# Reading a minibinder interface, mutant by mutant

The surface in question spans two helices and nearby loops of a response regulator from Fundidesulfovibrio. The binder is a 66-residue helical miniprotein.

Target sequence: MNILIVENDIVTGCQLAEILRSRGHEAVMVEELYCLEEIKARGSVDMVITDIFLNDVSGLQIVLDVKEFDPGIKVVAMSGGGPALVFDYLDYAREFGADAVVRKPLDEAGIAKLLEQFPCVDARDVSLVPRTPVGHS

Starting binder: NAPLERFRRFKREQPKSPRELREEFERFVRELLAAAADASPEVQKQAYDLIEVLRRYVERRMRRLQ

Backbone model:
Amino acid sequence: MNILIVENDIVTGCQLAEILRSRGHEAVMVEELYCLEEIKARGSVDMVITDIFLNDVSGLQIVLDVKEFDPGIKVVAMSGGGPALVFDYLDYAREFGADAVVRKPLDEAGIAKLLEQFPCVDARDVSLVPRTPVGHS
Amino acid sequence: NAPLERFRRFKREQPKSPRELREEFERFVRELLAAAADASPEVQKQAYDLIEVLRRYVERRMRRLQ
């Protein structure tokens, strides 16, 4: 997949990008103000992973903007926390159109579980060679 | 949970006119500010951020209803 990462913390963003690259994806960090411009310039973005709490825009705005631009782009919202009793920002992210929500910190296992929700790579027609030969119940 | 429930209802019912859409947005704003009224300044800022995101969404939807 071609993945954009919107994250203020450069260390966190680079760690996420490296884990995604180690799993065979193209992953780059993008600045929050240029997310849509980068999507348009690339023309082939499959997923955006955004933190909810950014410096200049809300990550919730990124969710809305990306899904409005191309509903086929998968959007993942991540958060380090928030008041669950008053405002559950991950619930709002889902309602704004996020395809998945996750709590930070993300490690390799958490990213692997996230990516299992989006098996879009090589999801080709199985008429030639099925993924499982036969008899899968 | 009243503001989140109103947003879910807003999505489910999908107001069909600019007037209905504006009225639902105003109710959402009122409920969100009420829920944040005695909260910390950080939570209040987060409430304003939610309102701004939804305002832009509603404005885009109103243009489509024209």

All structures and effects here come from computer predictions of the interface, not from measurements. The starting binder has no reliable pose. Mutations are always in the binder, and each mutant is built from and compared with the best design so far.

## 1. V53A

Val53, in helix 3, has no established partners. After V53A, how well does the binder bind?

Probably about as well as before, so valine stays. Neither version settles into a pose that could explain the result.

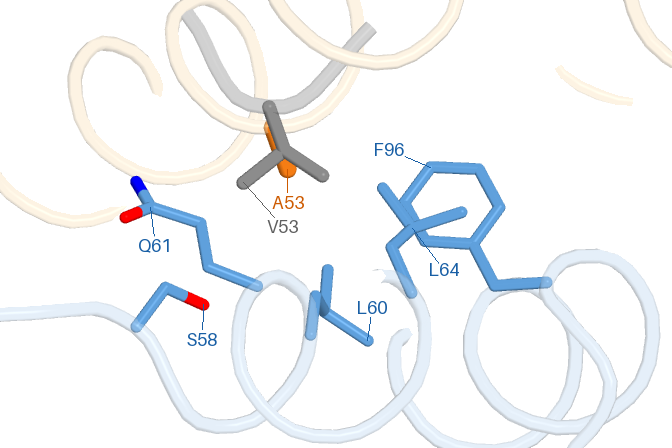
V53A near target Leu60, Gln61 and Phe96, with the old side chain gray, the new one orange and target residues blue. Here and below, any dashes link polar atoms that lie close in one sampled model; some don't hold up in repeat predictions, and the text doesn't count them.

## 2. F7Q, K11R, V43L

Phe7 and Lys11 lie in helix 1 and Val43 in helix 3, all without defined contacts. Do F7Q, K11R and V43L disrupt association?

Yes, association is predicted to weaken. The pose remains uncertain, leaving the cause unclear.

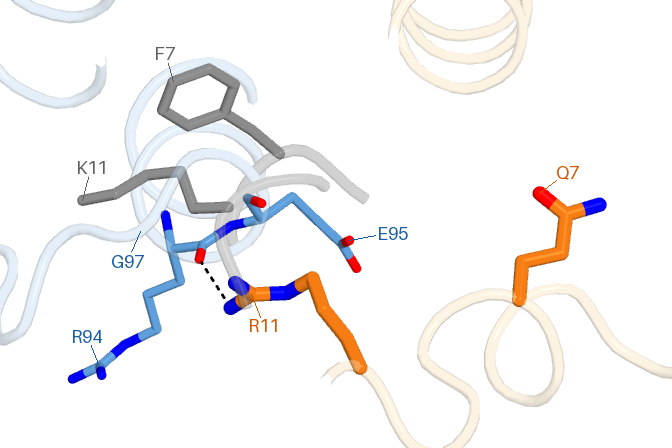
F7Q and K11R near target Arg94, Glu95 and Gly97, with the old binder laid onto the new pose.

## 3. N1D, L32V

Neither the terminal Asn1 nor Leu32, in helix 2, has a known partner. Where should the N1D, L32V mutant rank?

Higher in predicted binding, so both mutations stay. A credible pose appears: Asp1 hydrogen-bonds to target Tyr92 and the Asp88 backbone, while Val32 packs against target Phe87. Either mutation could be responsible.

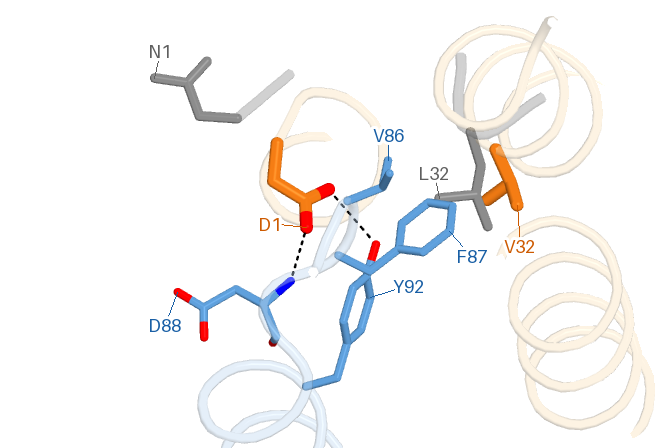
N1D and L32V with target Phe87, Asp88 and Tyr92.

## 4. L4W, L50K

Leu4, in helix 1, lies against target Asp91 and Tyr92, its backbone hydrogen-bonding to the latter. Leu50, in helix 3, meets target Phe87 and Tyr92. What is the effect of L4W with L50K?

Strongly unfavourable: predicted binding suffers and the pose becomes unreliable. Tryptophan may be too bulky, and lysine may bury a charge among aromatic rings.

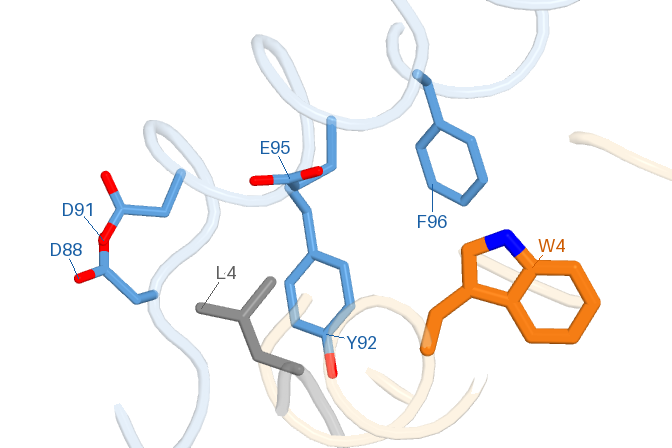
L4W near target Asp91 and Tyr92, with the mutant laid onto the earlier pose.

## 5. L4Y

Leu4 still rests on target Asp91 and Tyr92. With L4Y alone, does the binder hold more or less avidly?

Less avidly, the model suggests, and no dependable pose remains. Together with the tryptophan mutant, this implies little room for a large ring.

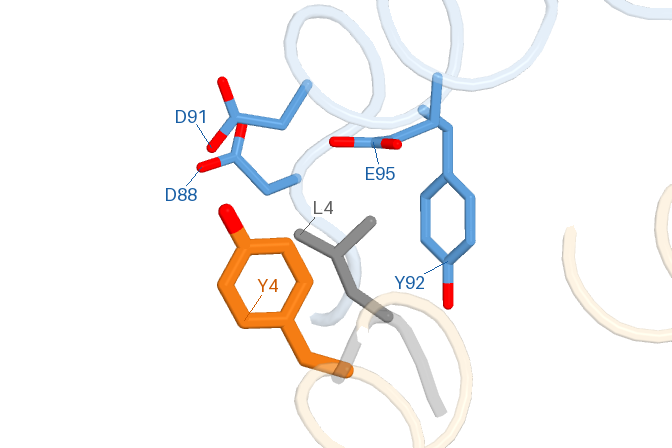
L4Y near target Asp91 and Tyr92, with the mutant laid onto the earlier pose.

## 6. R8K

Arg8, in helix 1, forms salt bridges with target Asp91 and Glu95. If we introduce R8K, does binding go down?

No, predicted binding holds steady, and arginine stays. Lysine touches target Glu95 but makes neither bridge, so these bridges appear to add little.

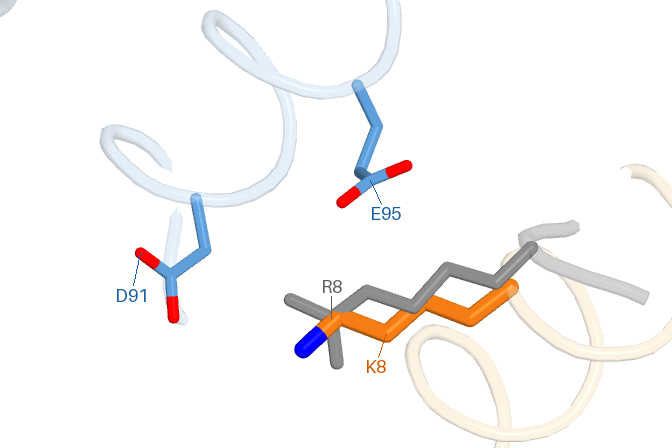
R8K with target Asp91 and Glu95.

## 7. V53I, L54A, R60F

Along helix 3, Val53 contacts target Leu60, Gln61 and Phe96; Leu54 contacts target Phe96; and Arg60 pairs with target Asp65 and touches Glu68. After V53I, L54A and R60F, how well does the binder bind?

Probably less well, with no convincing pose. Crowding at 53, a cavity at 54 or the lost charge at 60 could each contribute.

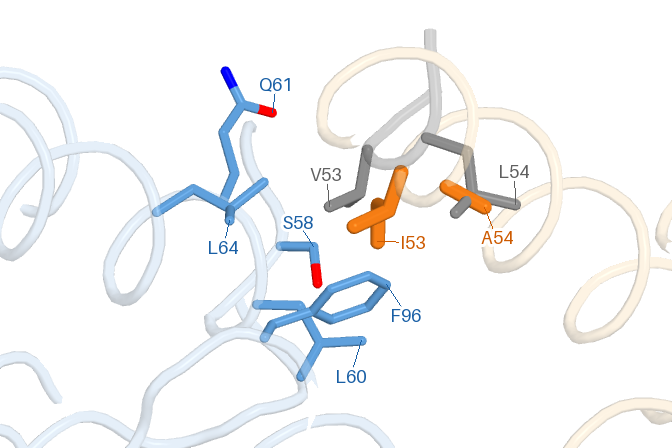
V53I and L54A near target Leu60, Gln61 and Phe96.

## 8. F7L

Phe7 packs against target Glu95 and Phe96. Does F7L disrupt association?

No, it is predicted to promote association and is kept. Leu7 retains both partners and adds target Tyr92, although binder Arg60 loses its bridge to target Asp65. The smaller, branched side chain probably fits the rings better.

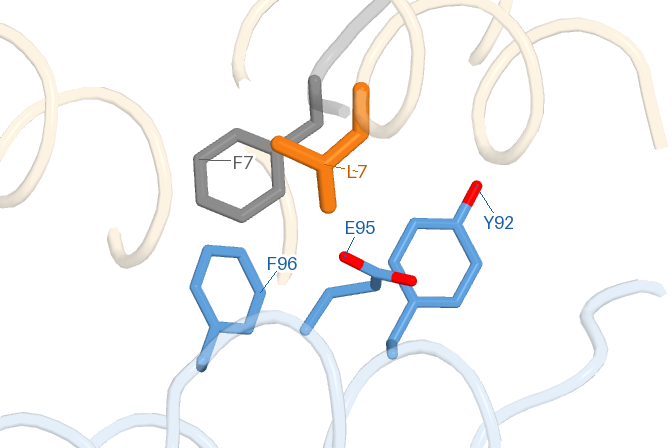
F7L with target Tyr92, Glu95 and Phe96.

## 9. D1L, A39L

Asp1 hydrogen-bonds to target Tyr92 and the Asp88 backbone; Ala39, in a loop, has no lasting contact. Where should the D1L, A39L mutant rank?

Lower in predicted binding. Leu39 reaches target Val86, but Leu1 loses contact, as leucine's side chain cannot hydrogen-bond. Binder Arg8 also loses its bridge to target Asp91, and binder Tyr57 leaves target Phe96. These losses likely outweigh the gain.

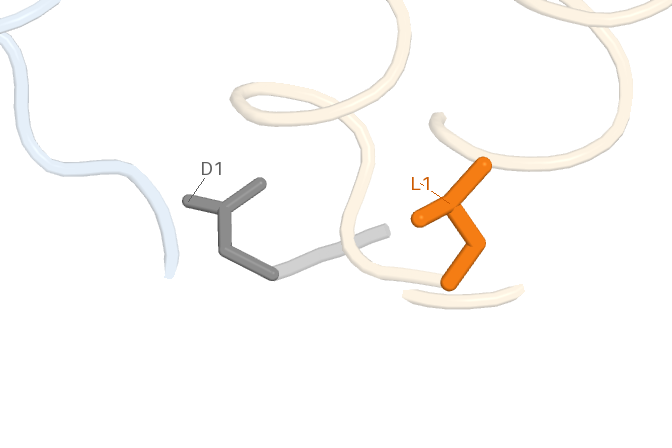
D1L, with the old binder laid onto the new pose and no target residue close enough to draw.

## 10. Q46H

Gln46, in helix 3, lies against target Phe53 and Tyr89. What is the effect of Q46H?

Favourable: predicted binding improves, and histidine stays. It packs on target Phe53 and Pro83, and its backbone hydrogen-bonds to target Tyr89. A flat ring may suit these cyclic neighbours. Elsewhere, binder Val43 reaches target Pro83, and salt bridges rearrange.

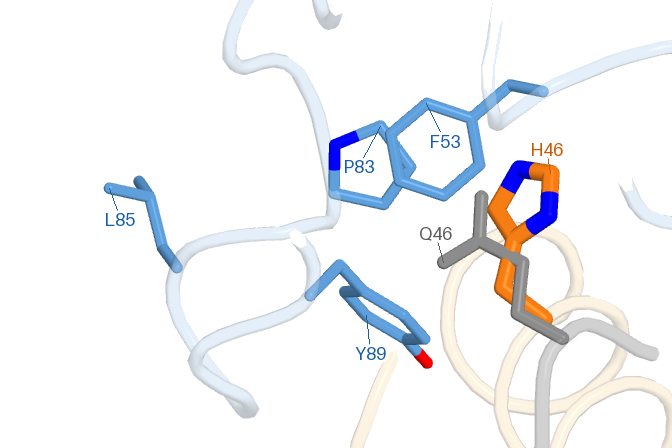
Q46H with target Phe53, Pro83 and Tyr89.

## 11. V53E

Val53 nestles among target Leu60, Gln61 and Phe96. With V53E, does the binder hold more or less avidly?

Far less avidly, by prediction, and the pose is no longer trustworthy. Burying a carboxylate in this largely oily pocket probably costs too much lost hydration.

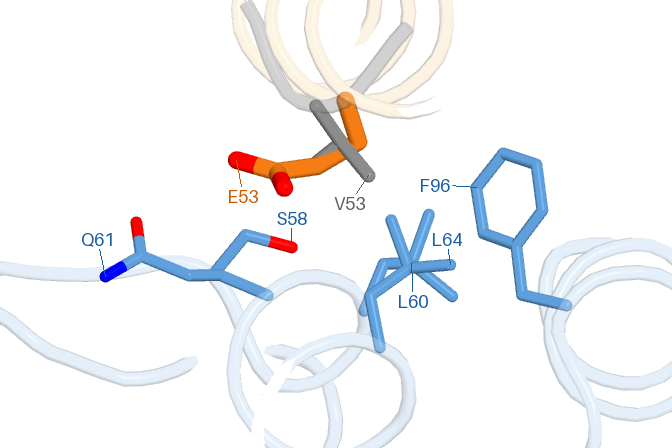
V53E near target Leu60, Gln61, Leu64 and Phe96.

## 12. E31D, R56S

Glu31, in helix 2, has no stable target partner, while Arg56, in helix 3, leans on target Gln61. If we introduce E31D and R56S, does binding go down?

No, it is predicted to rise, and both are kept. Ser56 hydrogen-bonds to target Gln61, while Asp31 stays off the interface. The new bond may explain the gain, despite binder Glu42 and Val43 leaving target Pro83, but serine is not tested alone.

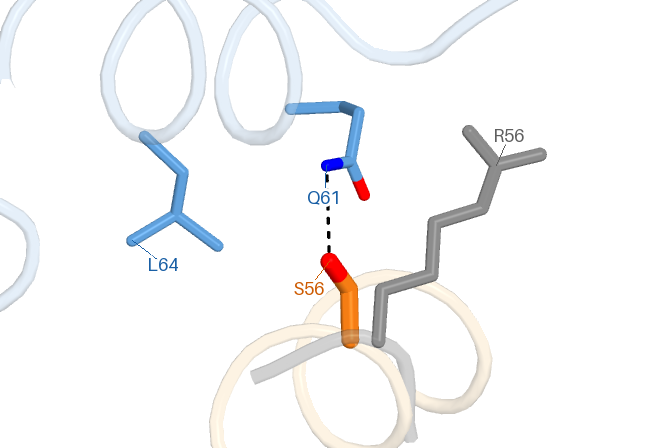
R56S with target Gln61 and Leu64.

## 13. P3V, K16S, L21Y

Pro3, in helix 1, touches target Phe87. Lys16, in a loop, and Leu21, in helix 2, make no persistent contact. After P3V, K16S and L21Y, how well does the binder bind?

Probably better, and all three stay. Val3 packs against both target Phe87 and Tyr92, a plausible source of the gain. Ser16 and Tyr21 remain off the interface but could act indirectly.

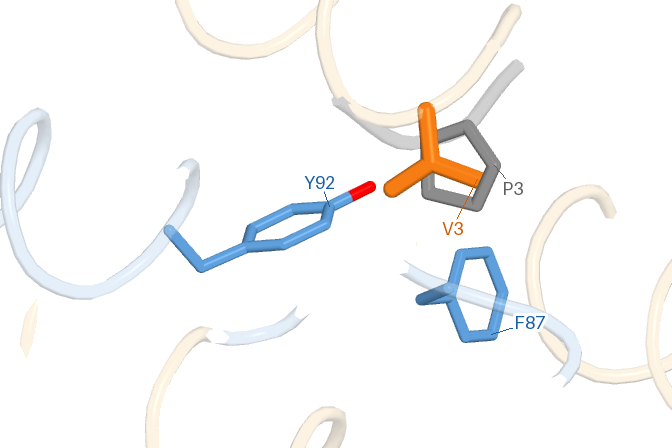
P3V with target Phe87 and Tyr92.

## 14. E24D, F28M, A39R

Glu24 and Phe28, in helix 2, lack stable target contacts, and Ala39 grazes target Val86. Do E24D, F28M and A39R disrupt association?

Yes, predicted association weakens. Arg39 packs on target Val86, and binder Arg60 replaces Val53 against target Leu64. Asp24 and Met28 gain no partners. The contacts offer no clear explanation.

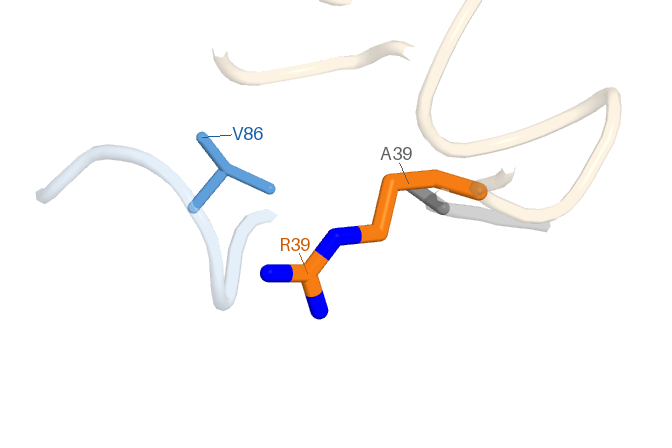
A39R with target Val86.

## 15. P18R, A47G

Pro18, in helix 2, lies off the interface; Ala47, in helix 3, hydrogen-bonds through its backbone to target Tyr89. Where should the P18R, A47G mutant rank?

Lower in predicted binding. Gly47 only brushes target Phe87 and Tyr89, without the bond, and Arg18 finds no partner. Binder Ala36 reaches target Phe87 as Val3 leaves it. Glycine may loosen the helix, though losing proline could also matter.

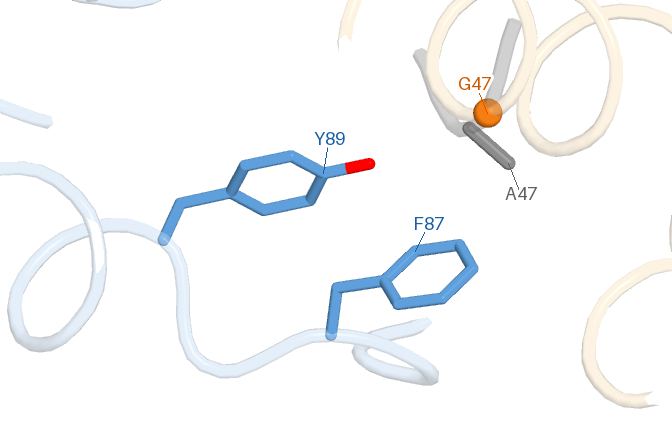
A47G with target Phe87 and Tyr89.

## 16. V53L, S56D

Val53 now contacts target Leu60, Gln61, Leu64 and Phe96, and Ser56 hydrogen-bonds to target Gln61. What is the effect of V53L with S56D?

Strongly unfavourable in the model. Leu53 trades target Leu64 for Ser58, Asp56 keeps the hydrogen bond, and binder Val3 leaves target Phe87. Leucine may shift the helix, or aspartate may be repelled by nearby target Asp65.

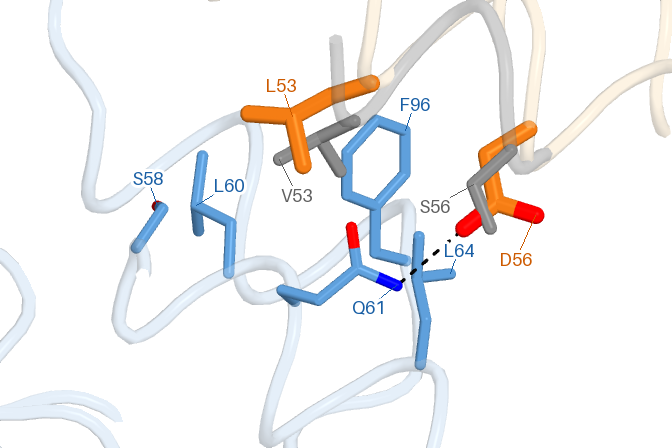
V53L and S56D with target Ser58, Leu60, Gln61, Leu64 and Phe96.

## 17. R8L, V43E, L50V

Arg8 pairs with target Glu95, Val43 touches target Val86, and Leu50 spans target Phe87, Tyr89 and Tyr92. With R8L, V43E and L50V, does the binder hold more or less avidly?

Less avidly, the model indicates. Leu8 touches target Glu95 without a salt bridge, Glu43 lies against nonpolar target Leu85 and Val86, and Val50 reaches only target Tyr89. Valine seems too short, though all three mutations may contribute.

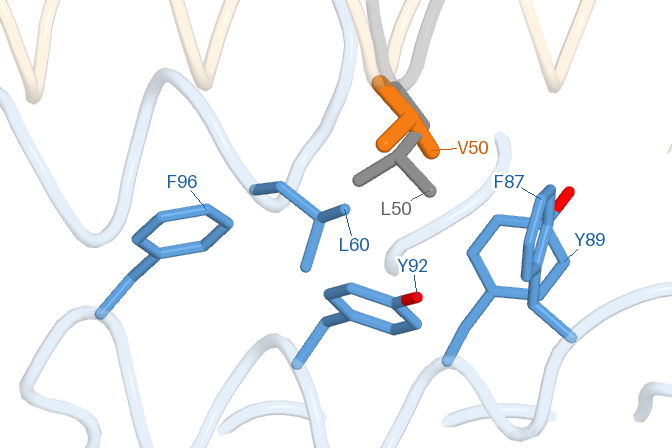
L50V with target Phe87, Tyr89 and Tyr92.

## 18. D1T, L50Y, L54Y

Asp1 hydrogen-bonds to target Tyr92, Leu50 sits among the target's rings, and Leu54 meets target Phe96. If we introduce D1T, L50Y and L54Y, does binding go down?

Yes, predicted binding drops sharply, leaving no reliable pose. Two tyrosines may overfill the interface, and threonine may not replace aspartate's bonding.

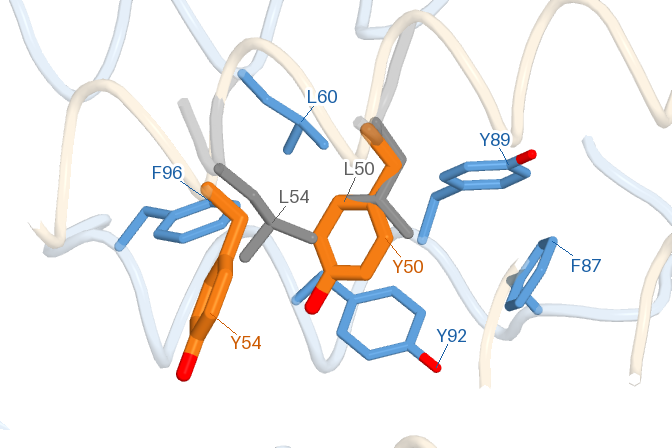
L50Y and L54Y near target Phe87, Tyr89, Tyr92 and Phe96.

## 19. L4I

Leu4 packs on target Asp91 and Tyr92, with a backbone hydrogen bond to the latter. After L4I, how well does the binder bind?

Probably about as well as before, so leucine stays. Ile4 preserves these contacts and adds target Glu95, suggesting that a similarly sized aliphatic side chain fits.

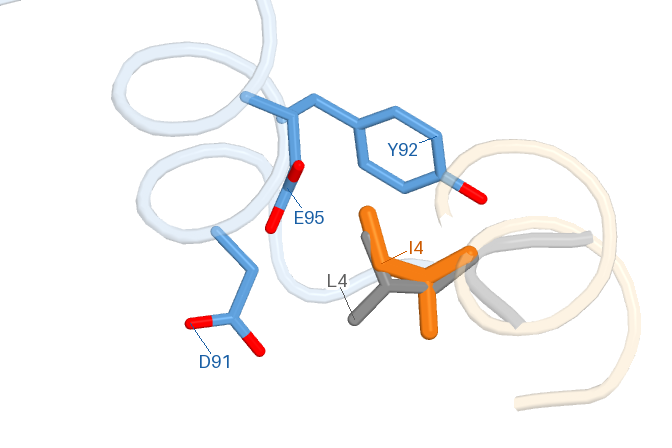
L4I with target Asp91, Tyr92 and Glu95.

## What this target wants

The best design is mutant 13, carrying N1D, P3V, F7L, K16S, L21Y, E31D, L32V, Q46H and R56S. It has a confidently modelled interface and is predicted to bind far better than the start.

Final binder: DAVLERLRRFKREQPSSPREYREEFERFVRDVLAAAADASPEVQKHAYDLIEVLRSYVERRMRRLQ

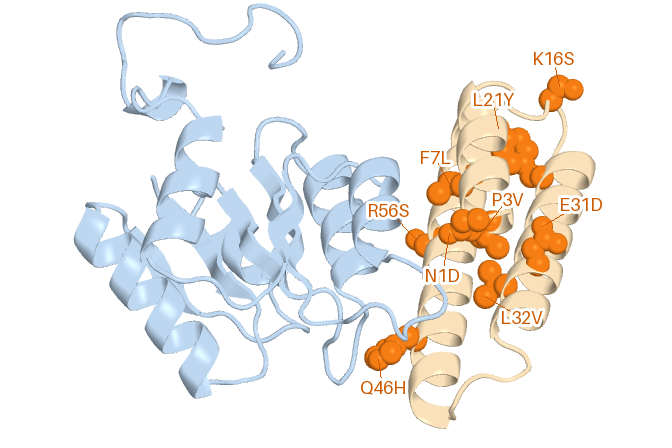
The final complex, with the target pale blue, the binder pale orange and side chains that differ from the start as orange spheres.

The predictions favour modestly sized aliphatic side chains against the target's aromatic patch of Phe87, Tyr89, Tyr92 and Phe96. The binder supplies Val3, Leu4, Leu7, Val32, Leu50 and Leu54, while its Val53 and Tyr57 extend the packing to target Leu64. Single mutations support leucine over phenylalanine at 7, leucine or isoleucine at 4, and histidine over glutamine at 46, beside target Phe53.

Around this core, the favoured design uses polar contacts: binder Asp1 with target Tyr92, binder Ser56 with target Gln61, and the backbones of binder His46 and Ala47 with target Tyr89. Binder Arg8 and Lys11 pair with target Glu95, and binder Arg60 with target Asp65, though individual salt bridges appear expendable.

The predictions argue most clearly against a large ring at binder position 4 and a negative charge at 53. With less certainty, because the mutations come in groups, they also disfavour replacing Asp1, putting glycine at 47, enlarging Val53, or changing the size or polarity of Leu50 and Leu54.